# Editing a minibinder against a DUF4276 family protein

The binder covered a helical face of its target, a DUF4276 family protein, along with nearby strands and loops. This surface mixed positively charged side chains with a hydrophobic patch. Structures and effects on binding were all computed, so they are plausible estimates rather than measurements.

Target sequence: MGYKALYIWVEGDNDLRFFENILKPLFEKKYNYVQIRKYKEKMKKEKIDNFLEGIKAKGDSYIFVGDINTHPCATAKKQELKRTYKKVDENRIVVVKKEIESWYLAGLDKKSSENLGARYLNDTDNIIKEQFNSMMPRKFDSRMDFMTEILKFFSIDIAKQKNESFKYFIEKYDC

Starting binder, 80 residues: QRQQLQQFIQRRYQQLRRFLRRRRGRRNRDEEIAIRLLKRLLSMLEDGDDDEDDYEFFFRFFMFLVNRNPELARLFQQQQ

Predicted starting complex, target first:
Amino acid sequence: MGYKALYIWVEGDNDLRFFENILKPLFEKKYNYVQIRKYKEKMKKEKIDNFLEGIKAKGDSYIFVGDINTHPCATAKKQELKRTYKKVDENRIVVVKKEIESWYLAGLDKKSSENLGARYLNDTDNIIKEQFNSMMPRKFDSRMDFMTEILKFFSIDIAKQKNESFKYFIEKYDC
Amino acid sequence: QRQQLQQFIQRRYQQLRRFLRRRRGRRNRDEEIAIRLLKRLLSMLEDGDDDEDDYEFFFRFFMFLVNRNPELARLFQQQQ
């Protein structure tokens, strides 16, 4: 097998930023081409299905990432995604618990949290956007600025200890 | 140039559709995917979808299927 591509489908801009900065470099060790794509908001569901069909037909790989948000469990989220995107395979779906912001925060050790002016968290499994926003230090002009700085300090090993869905992702895809 | 490309894709779509209507029996996955890709390409051209990377993606996958499937390759080579 000469050329091998991986497409990682994510919900939005914050997810895209996280995957491009933290995870894409790890996959680039295994795949000739890695692209992170957004699937929510401005793209028709049928167009996403056409992408997935093409990826599978060529024998390339994909991962389809969704936030659990208010769903009661990962299975419920996966069922929603399968109803929305007819061509998505359940075994290629990864559910972030609770939202991508929890993966951002999971990578901060105590020193990094202090450097950023953020409260240290032992566990991020239950962090949602509202809690993330309330933790944002006043020295940052925007949520994007804070999230960008978090990525500079991010530790994969720390994040595996603090967020179970992140740990699951890393172990499942042998990052 | 967009108009010429749209006519080219439309022609390929009609050719494949006619071929699939005459074809009886077993389902061919490449053929089913190829016709959906042609429909997607047409929709993007009609709607003015300005993402050239997405268009290139779908066109490359269509050509990939044509090149690996002898019946599709034969069908479309006669229109060169």

The binder's second and third helices lay against the target stretch from Lys47 to Lys58. Each trial was built from the best design so far and compared with it. Residues below belong to the binder unless marked as the target's.

## Trial 1: R36N/F64S/R68I

Predicted affinity decreased sharply with R36N/F64S/R68I. Arg36 had formed a salt bridge with target Glu53, Phe64 had rested on target Lys58, and Arg68 had hydrogen-bonded to the backbone of target Ala57. The variant had no reliable placement, and losing these together may have outweighed relieving repulsion between Arg36 and target Lys87.

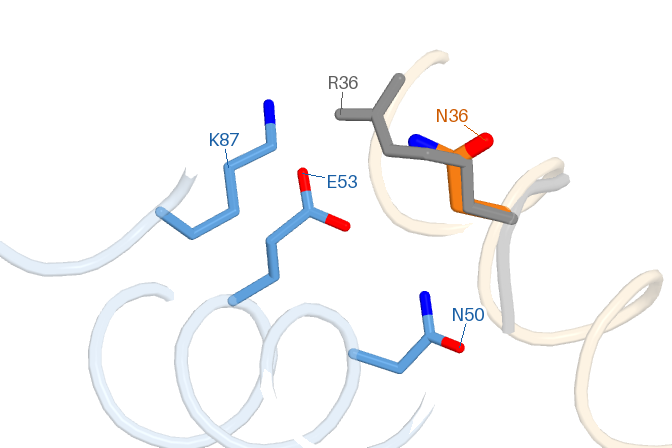
R36N overlaid on the earlier pose, with the old side chain gray, the new one orange, and target Asn50, Glu53 and Lys87 blue. Throughout, dashed lines are the polar contacts of just the one model drawn; a bond that most other predictions lack is treated as absent in the text.

## Trial 2: D54E/F61W/F64L

D54E/F61W/F64L was expected to hurt badly. Asp54 had bridged target Arg37 and Lys47, while Phe61 had covered target Gly54, Ile55 and Lys58. Glutamate keeps the charge but reaches farther, tryptophan adds bulk, and leucine removes the ring at 64. Any of these could explain the uncertain binding position.

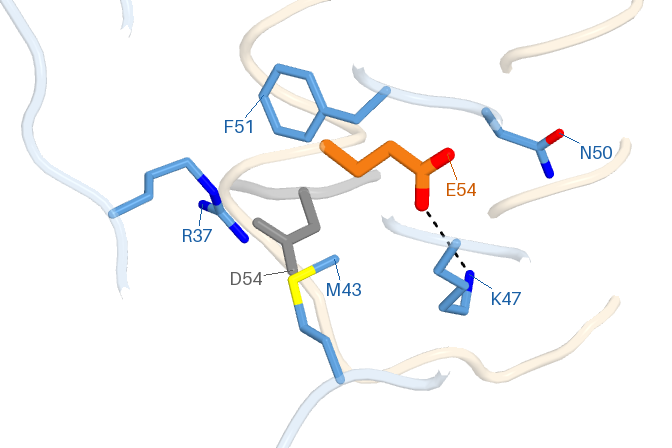
D54E beside target Arg37, Lys47 and Phe51.

## Trial 3: R40P/R68W

Predicted binding was weaker with R40P/R68W, and no dependable pose emerged. Arg40 had lain along target Lys47 and hydrogen-bonded to target Asn50. Proline cannot supply that bond and tends to distort helices, while Trp68 may have been unable to replace arginine's backbone contact.

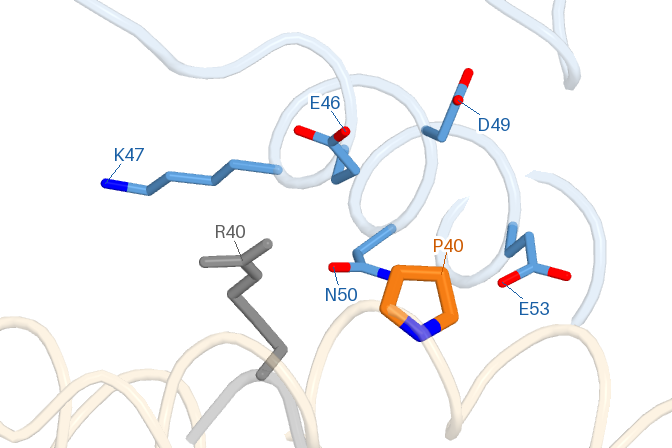
R40P overlaid on the earlier pose near target Lys47 and Asn50.

## Trial 4: L37N/D54F/F58Y

L37N/D54F/F58Y was predicted to be very damaging. Leu37 had only grazed target Asn50, but Phe58 had nestled against target Lys47, Asn50 and Phe51. The binder's position became unclear, plausibly because Phe54 could form no salt bridges or because the hydroxyl of Tyr58 fitted poorly.

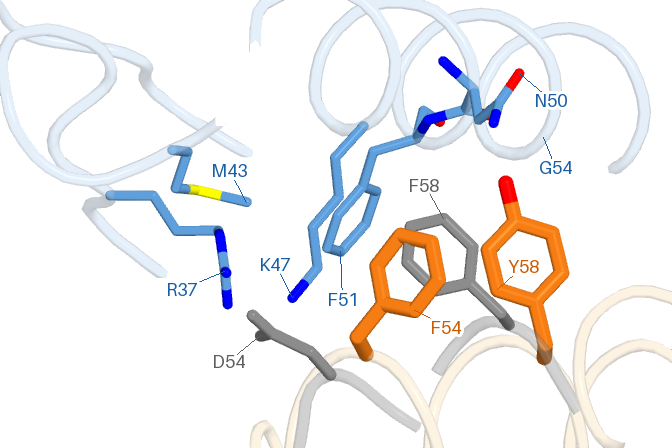
D54F and F58Y among target Arg37, Lys47, Asn50 and Phe51.

## Trial 5: M44L/F58L/F64M

With M44L/F58L/F64M, predicted affinity fell steeply. Met44 had leaned on target Lys47, and Phe58 and Phe64 had offered flat rings to the target helix. All the replacements were hydrophobic, yet no clear complex formed in the prediction, suggesting that shape mattered too.

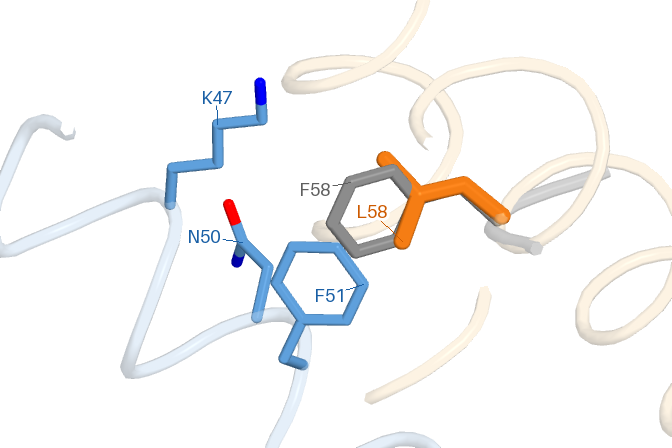
F58L overlaid on the earlier pose beside target Lys47, Asn50 and Phe51.

## Trial 6: D49Y/F61Y

D49Y/F61Y was expected to hurt. Tyr49 gave up the salt bridge from the binder's loop to target Lys47. Tyr61 touched target Gly54 and Ala57, leaving target Ile55 and Lys58. A new salt bridge from Arg29 to target Glu53 apparently did not compensate.

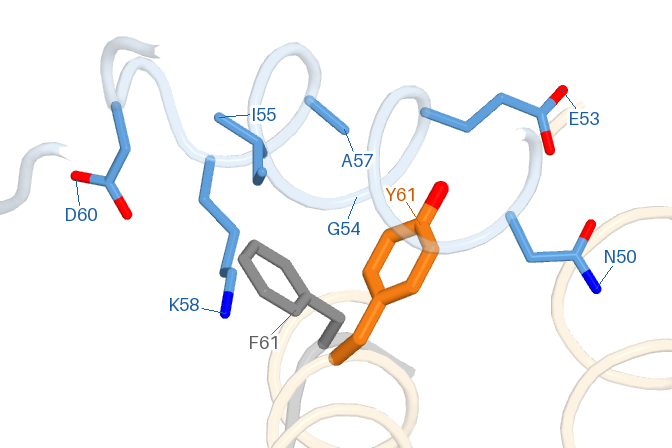
F61Y near target Gly54, Ile55, Ala57 and Lys58.

## Trial 7: F58V/F64M

Predicted binding was much weaker for F58V/F64M, which could not be placed with confidence. Valine is short and favors helices less, so it probably could not fill the space Phe58 had occupied beside target Phe51. Met64 may also have contributed.

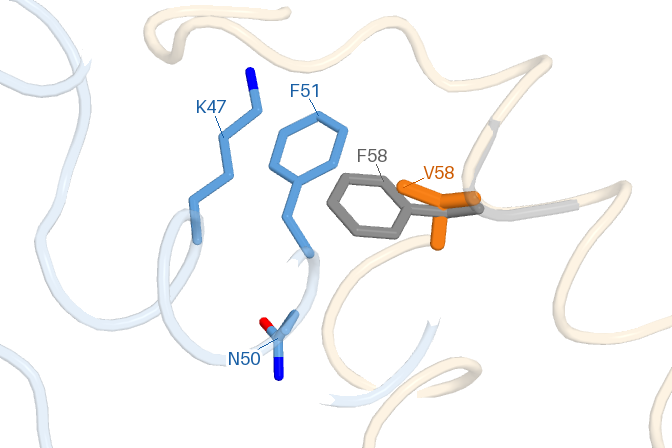
F58V overlaid on the earlier pose next to target Lys47, Asn50 and Phe51.

## Trial 8: L37F/R60M

Predicted affinity increased with L37F/R60M. Phe37 reached target Gly54, whose lack of a side chain leaves room for close packing. Met60 lay against target Lys58, where Arg60 had made no lasting contact. Removing a positive charge near that lysine may have helped, though neither edit was tested alone. This became the best design so far.

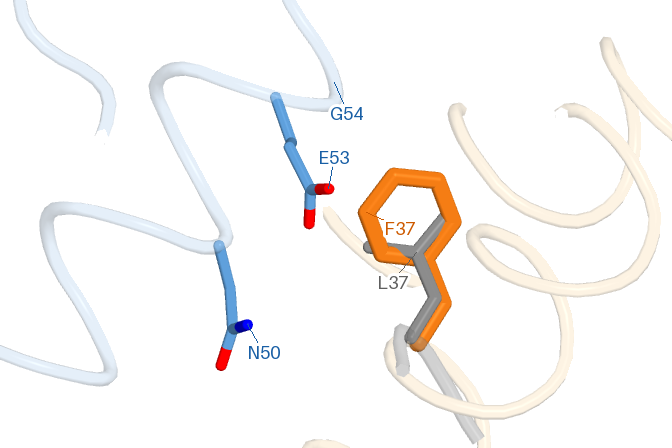
L37F beside target Asn50, Glu53 and Gly54.

## Trial 9: M44D/D49Q

M44D/D49Q was predicted to do severe damage, leaving the binding position unresolved. Asp49 had no persistent contact in the best design so far, whereas Met44 still touched target Lys47. Losing methionine's cover over the lysine's hydrocarbon stem was a likely cause, although the loop also lost a charge.

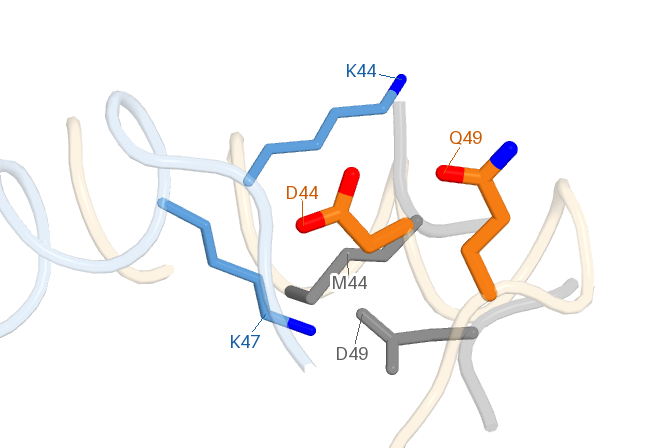
M44D and D49Q near target Lys44 and Lys47.

## Trial 10: M44I/M60F

Predicted affinity decreased with M44I/M60F. Phe60 kept methionine's contact with target Lys58, but the shorter, branched Ile44 no longer held target Lys47. That pointed tentatively to position 44, although neighboring contacts also rearranged.

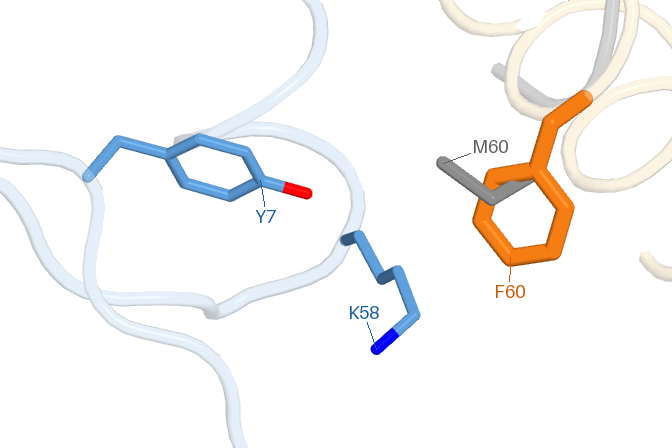
M60F next to target Tyr7 and Lys58.

## Trial 11: R23Q/F37M/F61M

R23Q/F37M/F61M was predicted to be advantageous. Met37 settled on target Asn50 instead of Gly54. Met61 kept target Gly54 and Lys58 but released Phe51 and Ile55, which were now met by the binder's Asp54 and Phe57, respectively. Gln23 made no consistent contact but lowered the binder's positive charge, possibly suiting this lysine-rich face. All three edits were carried forward.

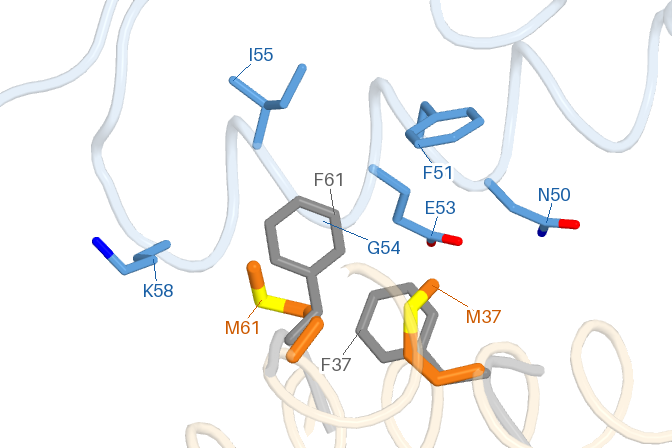
F61M and F37M along target Asn50, Phe51, Gly54 and Lys58.

## Trial 12: D47L/D54Y/F58W

D47L/D54Y/F58W was expected to hurt greatly, and no convincing pose was found. Asp47 had paired with target Lys44, and Asp54 with target Arg37 and Lys47. The replacements removed both negative charges, and the larger Trp58 may have crowded the site beside target Phe51.

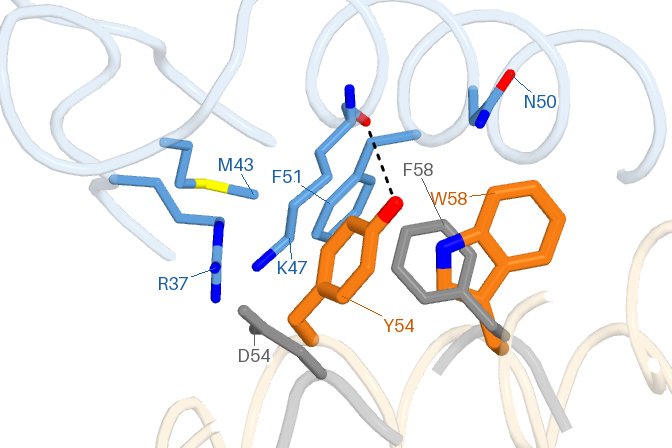
D54Y and F58W among target Arg37, Lys47, Asn50 and Phe51.

## Trial 13: D30R/M44D

Predicted binding became far weaker with D30R/M44D, and the placement was again uncertain. Asp30 had made no regular contact, but reversing its charge could have repelled the target's lysines. As in trial 9, Asp44 also removed methionine's packing against target Lys47.

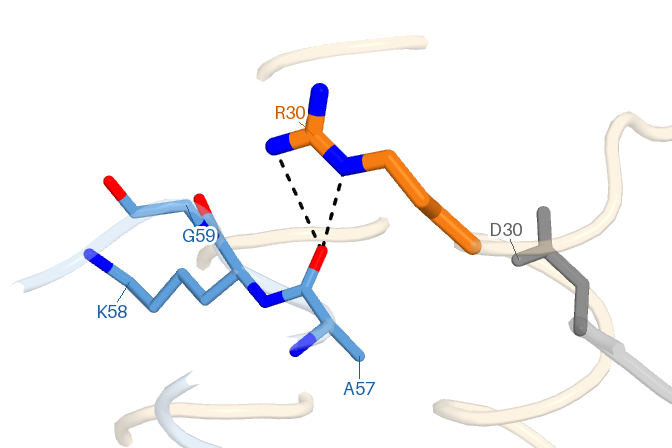
D30R near target Ala57, Lys58 and Gly59.

## Trial 14: F8Q/R40G/M44D

F8Q/R40G/M44D brought a large decrease in predicted affinity. Position 8 stayed off the interface, and Gly40 lost arginine's hold on target Lys47 and Asn50. Asp44 did touch target Lys47 and form a salt bridge with it, but the binder shifted and the salt bridges of Asp47 and Asp49 disappeared. The new charge pair apparently could not offset these losses.

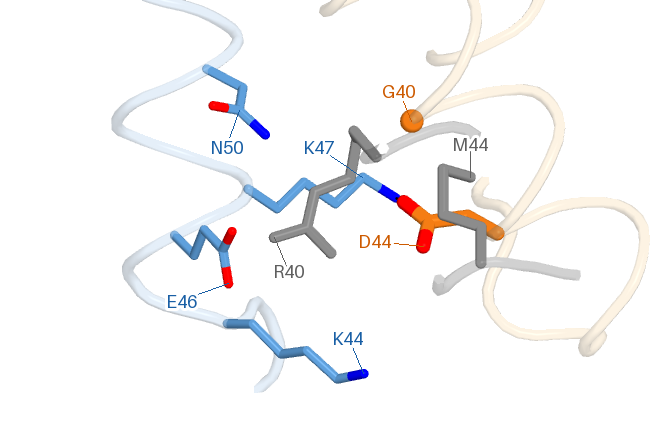
R40G and M44D beside target Lys44, Lys47 and Asn50.

## Trial 15: F58K/F64M

F58K/F64M was predicted to be highly damaging and yielded no trustworthy pose. The edit at 58 swapped a ring that had packed against target Lys47 and Phe51 for a charge likely to repel that lysine. As in trials 5 and 7, the accompanying Met64 prevented a clean attribution.

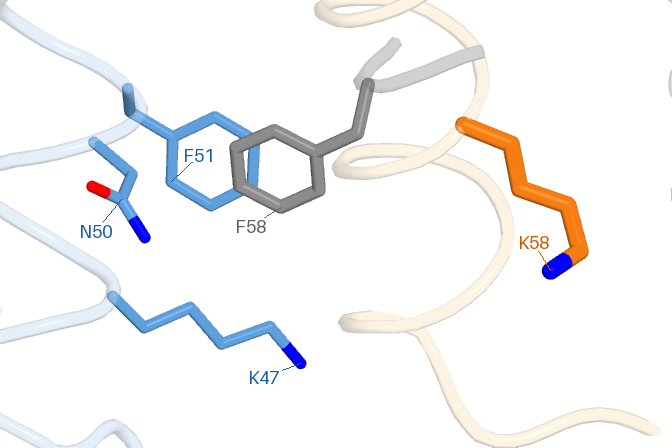
F58K overlaid on the earlier pose by target Lys47, Asn50 and Phe51.

## Trial 16: D53Q/M61F

D53Q/M61F was predicted to be tolerated, with essentially no change. Gln53 gained a hydrogen bond to target Gln35, and Phe61 recovered target Phe51 and Ile55, while Phe57 let go of that isoleucine. The added contacts brought no net benefit, suggesting that the ring at 61 was dispensable. Neither edit was kept.

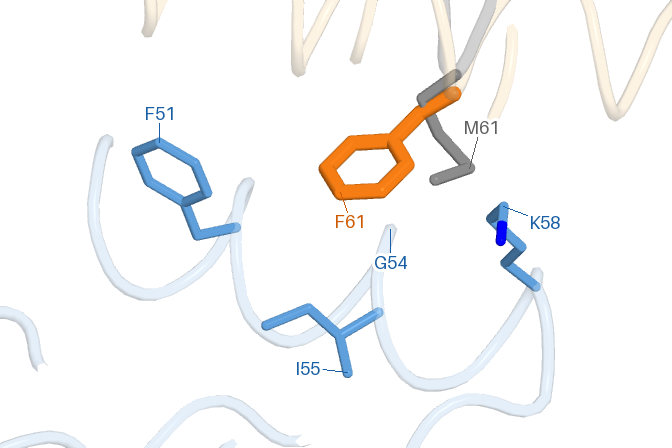
M61F against target Phe51, Gly54, Ile55 and Lys58.

## Trial 17: S43Y/M61T

Predicted binding was stronger with S43Y/M61T. Ser43 had just brushed target Lys44, and Tyr43 made no stable contact. Thr61 preserved the packing on target Gly54 and Lys58 and added a hydrogen bond to the lysine, which Phe57 now reached too. This made threonine the likelier contributor, though it was not isolated. Both edits were kept.

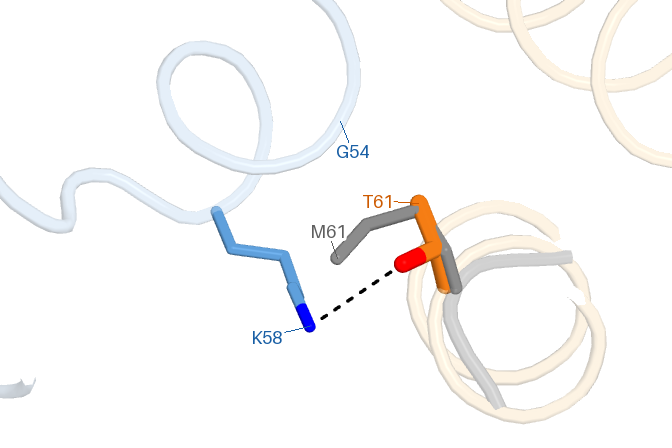
M61T beside target Gly54 and Lys58.

## The final design

The best design overall came from trial 17 and differed from the start by R23Q/L37M/S43Y/R60M/F61T. Its predicted binding was much stronger than the starting design's, and its interface was modelled with confidence.

Final sequence: QRQQLQQFIQRRYQQLRRFLRRQRGRRNRDEEIAIRMLKRLLYMLEDGDDDEDDYEFFFMTFMFLVNRNPELARLFQQQQ

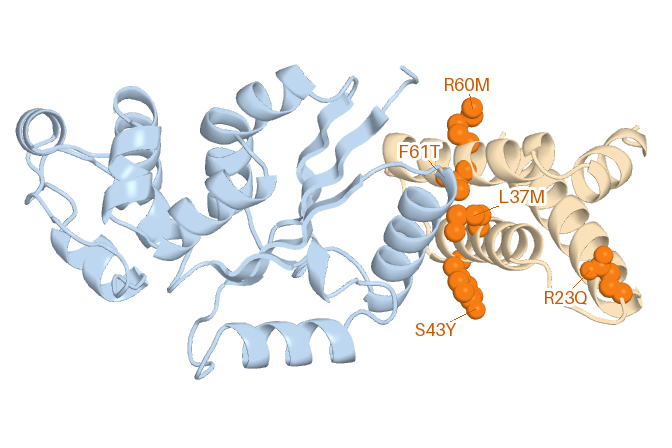
The whole final complex, with the target pale blue, the binder pale orange, and side chains that differ from the start as orange spheres.

## What the target wants from a binder

The predictions favored an aromatic center, with Phe57 and Phe58 against target Phe51 and its neighbors. Around it they favored acidic side chains: Asp54 for target Arg37 and Lys47, Asp47 for target Lys44, and Asp49 for target Lys47. Long side chains suited the same region, with Met44 along target Lys47 and Arg40 bonding to target Asn50. The final design also retained Arg36 opposite target Glu53, Phe64 on target Lys58, and Arg68 at the backbone of target Ala57.

The predicted gains came with methionine or phenylalanine at 37, methionine in place of arginine at 60, and methionine and then threonine at 61, where a compact hydrogen-bonding side chain appeared to suit target Lys58.

The predictions argued against proline or glycine at 40, shorter side chains at 44, replacing Asp54, Phe58 or Phe64, and adding positive charge near the target's lysines. Because edits always came in groups, these preferences remain inferences, best supported at 44, 54, 58 and 64, where every variant carrying a substitution was predicted to bind more weakly.